Biochemist: The target is a HicB family antitoxin of a type II toxin-antitoxin system, from the Patescibacteria group: MPRQRIQFNLPVSILKEGKVFVAYSPAIDISTVGETFEEVQQRFEEAANIFFEETIEHQTFEEALLELGWQKENKRLVPPIVISNQTKLFSLSHDAPTPHA

The starting binder is a nanobody, numbered sequentially along its chain: EVQLQASGGGFVQPGGSLRLSCAASGYTDGVLVIGWFRQAPGKEREFVSAILTYGSGRTYYADSVKGRFTISRDNSKNTVYLQMNSLRAEDTATYYCAPSSVYSRRFYPSYFNYWGQGTQVTVSS

Predicted structure:
Amino acid sequence: MPRQRIQFNLPVSILKEGKVFVAYSPAIDISTVGETFEEVQQRFEEAANIFFEETIEHQTFEEALLELGWQKENKRLVPPIVISNQTKLFSLSHDAPTPHA
Amino acid sequence: EVQLQASGGGFVQPGGSLRLSCAASGYTDGVLVIGWFRQAPGKEREFVSAILTYGSGRTYYADSVKGRFTISRDNSKNTVYLQMNSLRAEDTATYYCAPSSVYSRRFYPSYFNYWGQGTQVTVSS
Repeated sequence: MPRQRIQFNLPVSILKEGKVFVAYSPAIDISTVGETFEEVQQRFEEAANIFFEETIEHQTFEEALLELGWQKENKRLVPPIVISNQTKLFSLSHDAPTPHA
Repeated sequence: EVQLQASGGGFVQPGGSLRLSCAASGYTDGVLVIGWFRQAPGKEREFVSAILTYGSGRTYYADSVKGRFTISRDNSKNTVYLQMNSLRAEDTATYYCAPSSVYSRRFYPSYFNYWGQGTQVTVSS
């Protein structure tokens, strides 16, 4: 049978947590960690590929994505859509150190 | 580089209990998950249980062991334990623990590295 190419975009956030970088995608609920920005990106790509390869091989692809909030539209799966990314200010009423601008 | 070594295996009768230990050697930064896997002769390595190294330390179990096995972590000793109760013949396998830098709700063996020698658990009457 012919080979199929499946392409889609995943939202990925990358955070610095102390000395390490963390990548996360809400669309597949996978996090990775790396010592550099480049390493964490490479590790995330590998982890995502493993996720899709394993779910295809185990015939759980559709079930796994529906569980993660993907929707079935006209016989294809559509990922959750990122509507907004925001930084919000929170204030606490106690004597904790506060960041300065 | 981190390596995890499983220990505590042995022979036990059906219905018995064992506690496995998973001790870290080396540097453990960047480890998000510690997982237990098992492999019986002629079978593929299968997921048993996992514990997160962050937050409240959420735990996960394969359906086949849920309610019988308990994973726990001693932060002061950098050691993870697997308490196995109500053991059955089908639990006979070599048990491995391994770290991962990947958090996923699906604990594929491909996410884990640095497999140690494992520890044999034999459940037989």

Where does it sit?

Structural biologist: Its CDR1 and CDR3 loops meet the target's strand around Ser31 to Val33 and a helical surface including Ala47, Ile50, Phe51 and Glu54. All structures and outcomes here are computed, so real binding may differ.

Biochemist: What do Y103R and Y108T do together in CDR3?

Structural biologist: Predicted binding is weaker. Binder Tyr103 pairs its backbone with target Ser31, and Tyr108 rests against target Phe51 and Glu54. The mutant cannot be placed reliably, and neither substitution can be blamed individually.

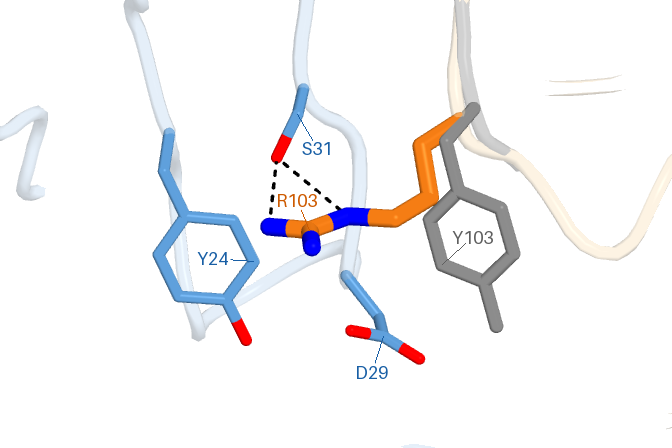
Y103R near target Tyr24, Asp29 and Ser31, with the old side chain gray, the new one orange and target residues blue. Here and below, any dashes link polar atoms that lie close in one sampled model; the description keeps to bonds found in a majority of the models.

Biochemist: And Y108H alone?

Structural biologist: It is predicted to bind worse, with an uncertain position. Histidine's smaller, more polar ring may be a poorer partner for target Phe51.

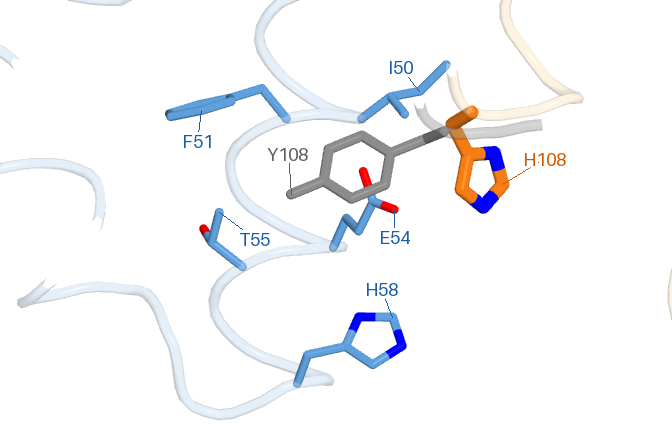
Y108H beside target Phe51 and Glu54.

Biochemist: What about G30L, in CDR1?

Structural biologist: Predicted binding is much stronger. The binder's glycine only grazes target Val33, whereas leucine reaches Val20, Val33, Gly34 and Glu35, probably covering exposed hydrophobic surface. Binder Ser101 also gains a hydrogen bond to target Arg43. This mutant becomes the working design.

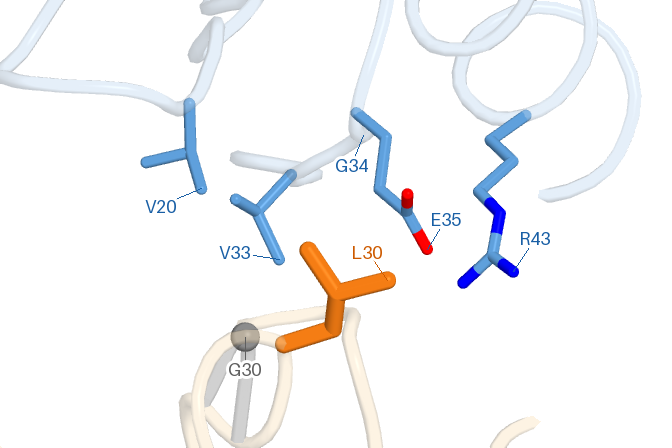
G30L among target Val20, Val33, Gly34 and Glu35.

Biochemist: Suppose we add Y103F and Y108L.

Structural biologist: That is predicted to impair binding greatly. Phe103 keeps the backbone bond to target Ser31, but Leu108 touches only Glu54, leaving Phe51 to binder Arg106. Binder Leu30 loses target Val20, and binder Arg105 stops lying against Asp29 and Leu68. The interface seems to shift, though either substitution could be responsible.

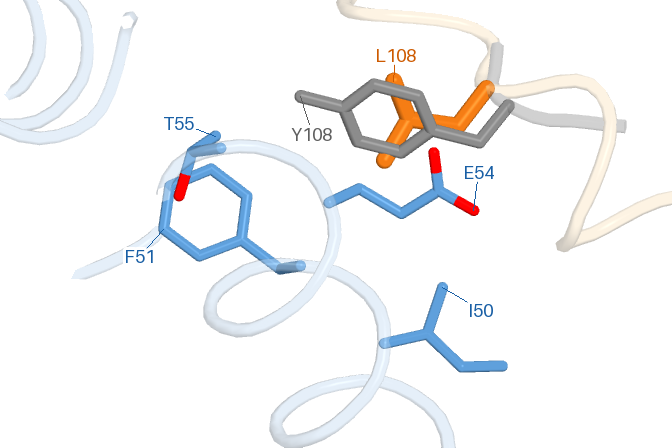
Y108L near target Phe51 and Glu54.

Biochemist: How does R105H fare?

Structural biologist: It is predicted to bind worse. The CDR3 arginine lies along target Asp29 and Leu68, forming a salt bridge with Asp29. Histidine, shorter and mostly neutral, scarcely reaches the aspartate.

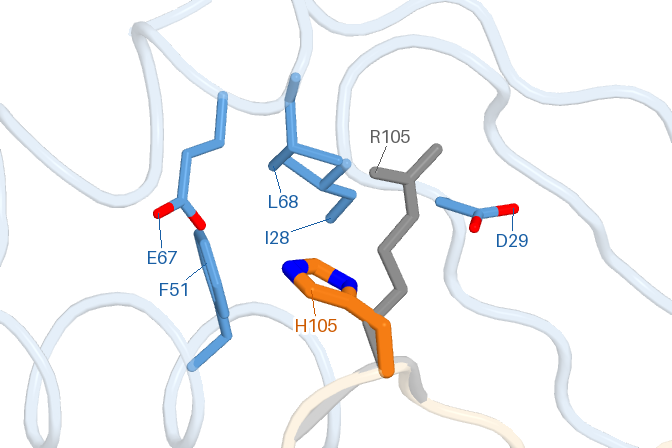
R105H with target Asp29 and Leu68.

Biochemist: And Y27G with Y111A?

Structural biologist: Predicted binding is far weaker, and no dependable arrangement emerges. Tyr27 in CDR1 only brushes target Glu35. Tyr111 in CDR3 sits against target Ala47 and Ile50 and hydrogen-bonds to the backbone of Ala47 and Phe51. Its removal looks costlier, but glycine could also loosen CDR1.

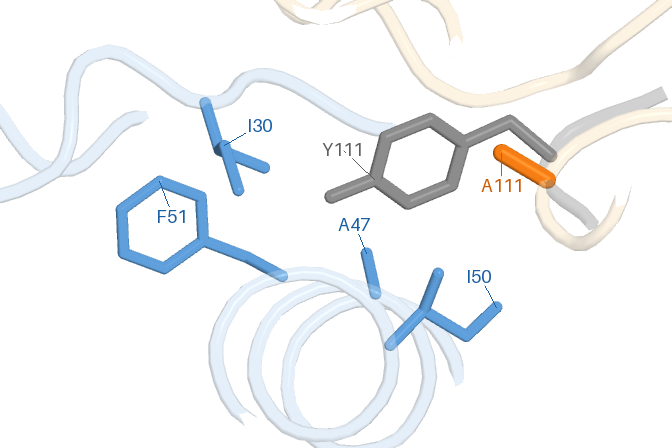
Y111A facing target Ala47, Ile50 and Phe51.

Biochemist: What does R105V do?

Structural biologist: It is predicted to impair binding. Valine hardly meets target Asp29 and gives up both the salt bridge and Leu68, although binder Arg106 picks up target Phe51. As with histidine, the missing reach and charge probably matter.

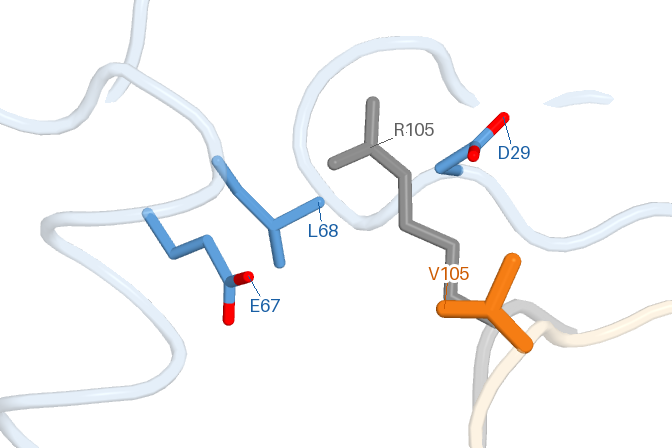
R105V near target Asp29, Glu67 and Leu68.

Biochemist: Further along CDR3, what about S110R?

Structural biologist: This mutant is predicted to bind better. Serine touches target Ile50 and hydrogen-bonds to Glu54. Arginine lies against both and forms salt bridges with Glu53 and Glu54, so its long stem and charged tip appear to suit this partly greasy, partly acidic surface. It joins Leu30 in the working design.

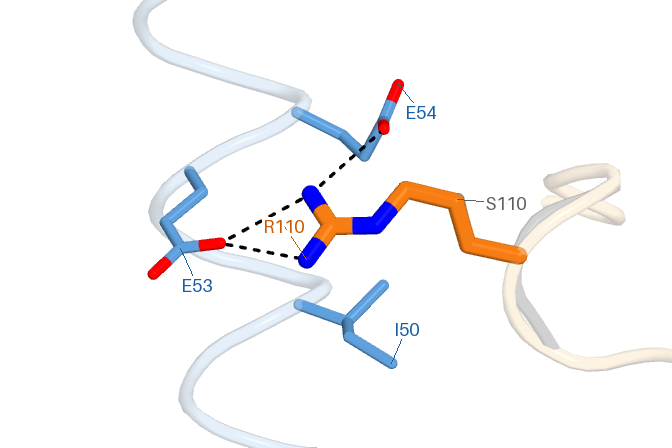
S110R beside target Ile50, Glu53 and Glu54.

Biochemist: And V102L?

Structural biologist: Predicted binding is much weaker. Valine and leucine both touch target Thr32 and Ala47, so the contacts do not explain it. Perhaps the space between strand and helix is too tight for leucine.

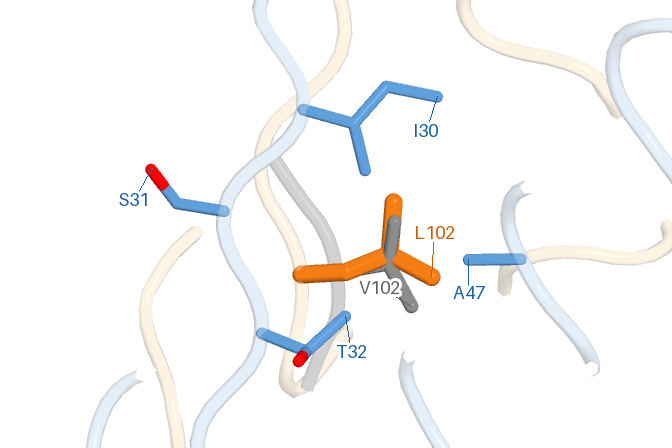
V102L between target Thr32 and Ala47.

Biochemist: What happens with Y103Q and Y111P?

Structural biologist: The pair is predicted to bind far worse, with no trustworthy placement. Proline cannot supply Tyr111's ring or hydroxyl to the target helix and may distort CDR3. Glutamine could in principle keep the backbone bond to target Ser31, but its own effect is unresolved.

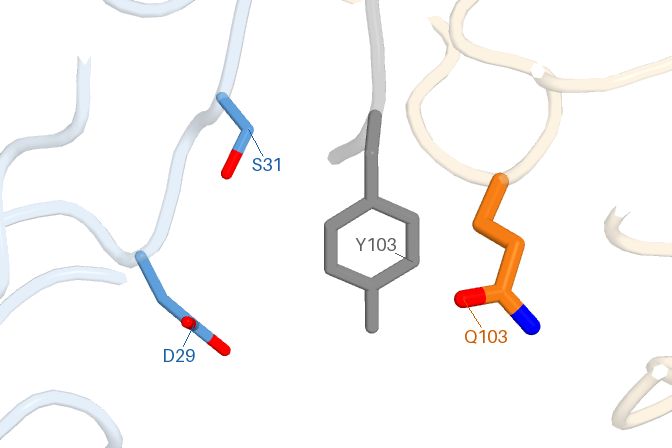
Y103Q, laid onto the earlier design's pose, near target Asp29 and Ser31.

Biochemist: Back in CDR1, what about L30I?

Structural biologist: It is predicted to impair binding. Isoleucine retains target Val20, Val33 and Glu35 but misses Gly34, and binder Leu32 loses target Ser31. The two side chains are isomers, so branching next to the backbone presumably fits less well.

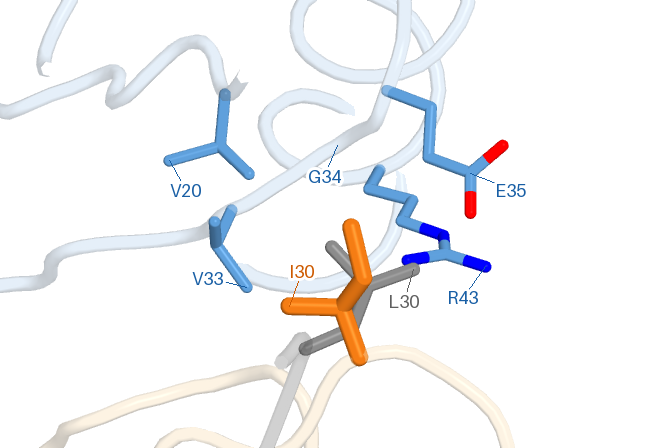
L30I among target Val20, Val33, Gly34 and Glu35.

Biochemist: How does R110N compare?

Structural biologist: Predicted binding is far weaker. Asparagine touches target Ile50 and hydrogen-bonds to Glu54, much as serine does, but both salt bridges disappear. A neutral hydrogen bond seems a poor replacement.

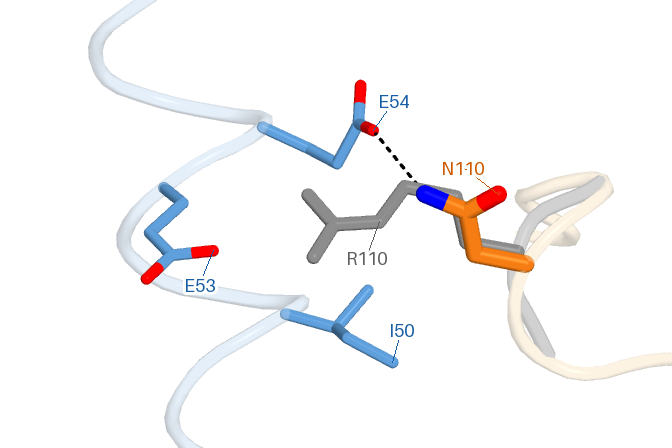
R110N facing target Ile50, Glu53 and Glu54.

Biochemist: And R110I?

Structural biologist: It too is predicted to bind much worse. Only target Ile50 stays in contact, which suggests that arginine's value lies largely in engaging the glutamates.

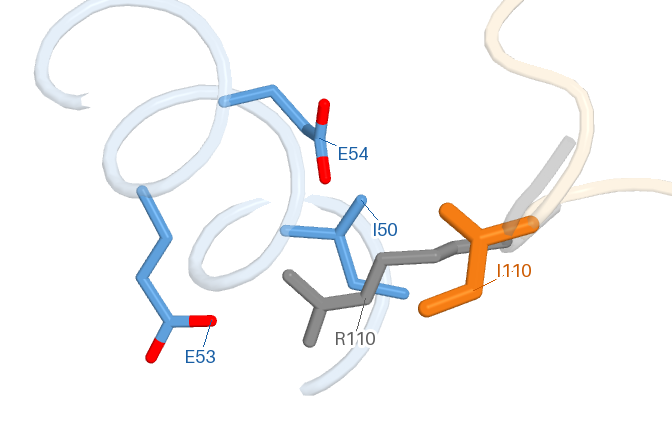
R110I against target Ile50, Glu53 and Glu54.

Biochemist: What about Y27G with Y108K?

Structural biologist: Together they are predicted to impair binding severely, leaving the nanobody's position unclear. Binder Tyr27 has no lasting target contact here, while Tyr108 covers target Phe51 and Glu54. Lysine might complement the glutamate but offers no ring to the phenylalanine. An effect of glycine on CDR1 remains possible.

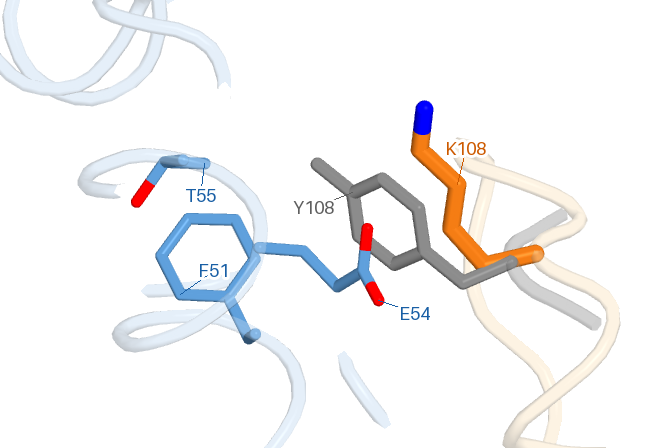
Y108K near target Phe51, Glu54 and Thr55.

Biochemist: And S101H with Y108F?

Structural biologist: Predicted binding is stronger. His101 keeps serine's backbone pairing with target Val33, adds a backbone hydrogen bond to Thr32, and leans against Arg43 instead of hydrogen-bonding to it. Phe108 holds target Phe51 and Glu54 and adds Thr55, so the tyrosine hydroxyl appears dispensable. Binder Val102 loses target Thr32. The credit cannot be divided, and both substitutions enter the working design.

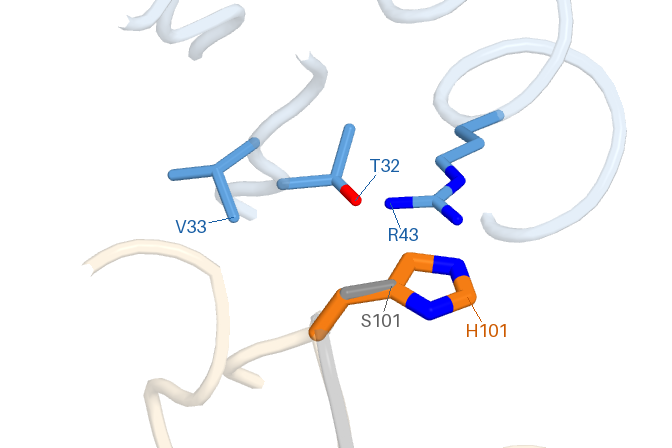
S101H with target Thr32, Val33 and Arg43.

Biochemist: What do V102Q and R110Y do?

Structural biologist: The mutant is predicted to bind much worse, and its placement is doubtful. Glutamine puts a larger, polar group where valine meets target Ala47, and tyrosine cannot form salt bridges with target Glu53 and Glu54. Either could be enough.

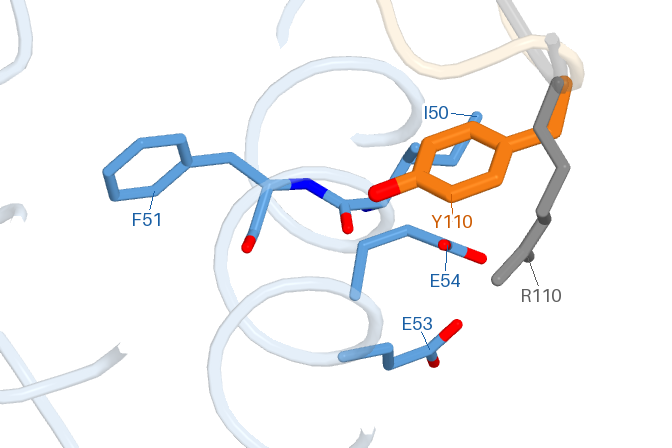
R110Y, laid onto the earlier design's pose, near target Ile50, Glu53 and Glu54.

Biochemist: And Y111S by itself?

Structural biologist: Predicted binding is weaker. Serine just skims target Ile50, losing the Ala47 contact and the hydrogen bonds to the helix backbone. Binder Phe108 gains target Ile50 but loses Thr55. A hydroxyl probably needs tyrosine's ring to carry it far enough.

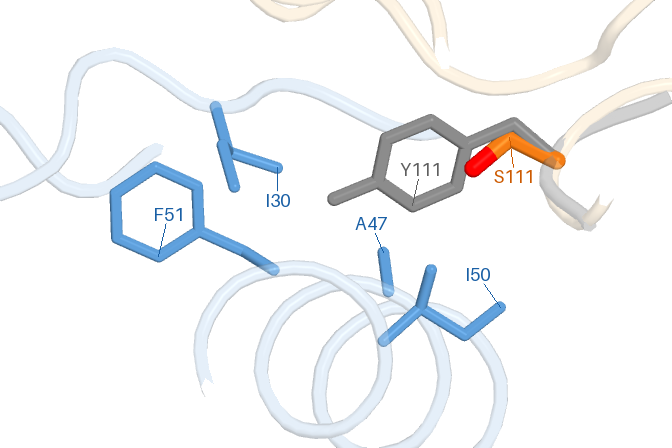
Y111S near target Ala47, Ile50 and Phe51.

Biochemist: What about L32I, in CDR1?

Structural biologist: Predicted binding is essentially unchanged. Leucine touches target Ser31, Thr32 and Val33, and isoleucine only Val33, so the other two contacts may add little. The working design keeps leucine.

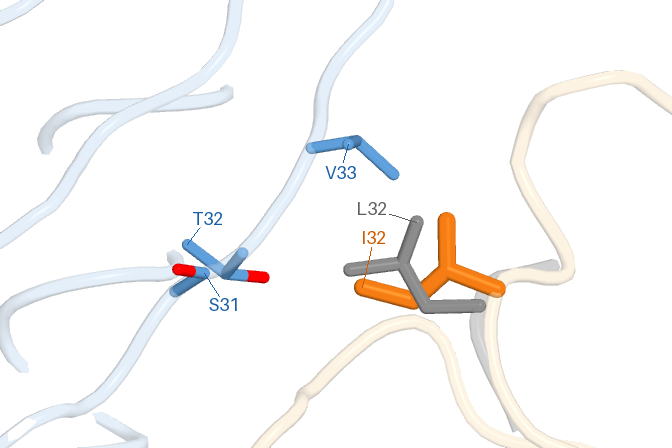
L32I beside target Ser31, Thr32 and Val33.

Biochemist: Which design comes out best overall?

Structural biologist: The one carrying G30L, S101H, Y108F and S110R. It has a confidently modelled interface and is predicted to bind far better than the starting nanobody: EVQLQASGGGFVQPGGSLRLSCAASGYTDLVLVIGWFRQAPGKEREFVSAILTYGSGRTYYADSVKGRFTISRDNSKNTVYLQMNSLRAEDTATYYCAPSHVYSRRFFPRYFNYWGQGTQVTVSS

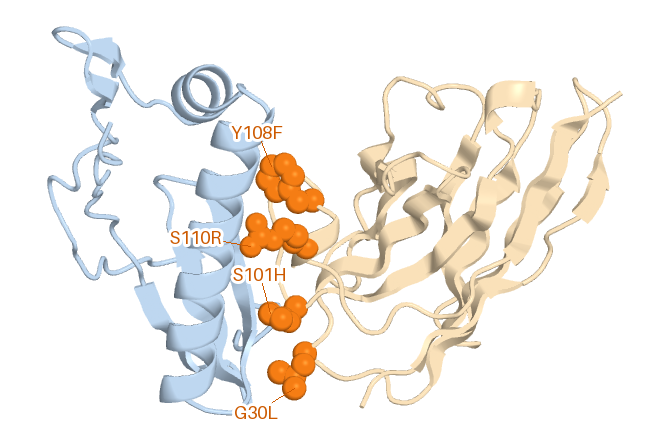
The whole final complex, with the target pale blue, the binder pale orange and side chains that differ from the start as orange spheres.

Biochemist: So what does this target want from a binder?

Structural biologist: Along the target strand, the predictions favor leucine at binder position 30 over Val20 and Val33, a compact valine at 102, and backbone pairing from 101 and 103 to Val33 and Ser31. Position 32 accepts leucine or isoleucine.

Against the target helix, they favor tyrosine at binder position 111, reaching the backbone, and an aromatic six-membered ring at 108 beside Phe51, with Phe108 and His101 supported only as a pair. The target's acidic residues call for arginines: binder 105 for Asp29, and 110 for Glu53 and Glu54. Binder Arg106 also bridges to target Glu67, though its contribution is untested.

The predictions argue against shorter, neutral side chains at binder positions 105 and 110, extra bulk at 102, glycine or isoleucine at 30, histidine at 108, and losing the ring at 111.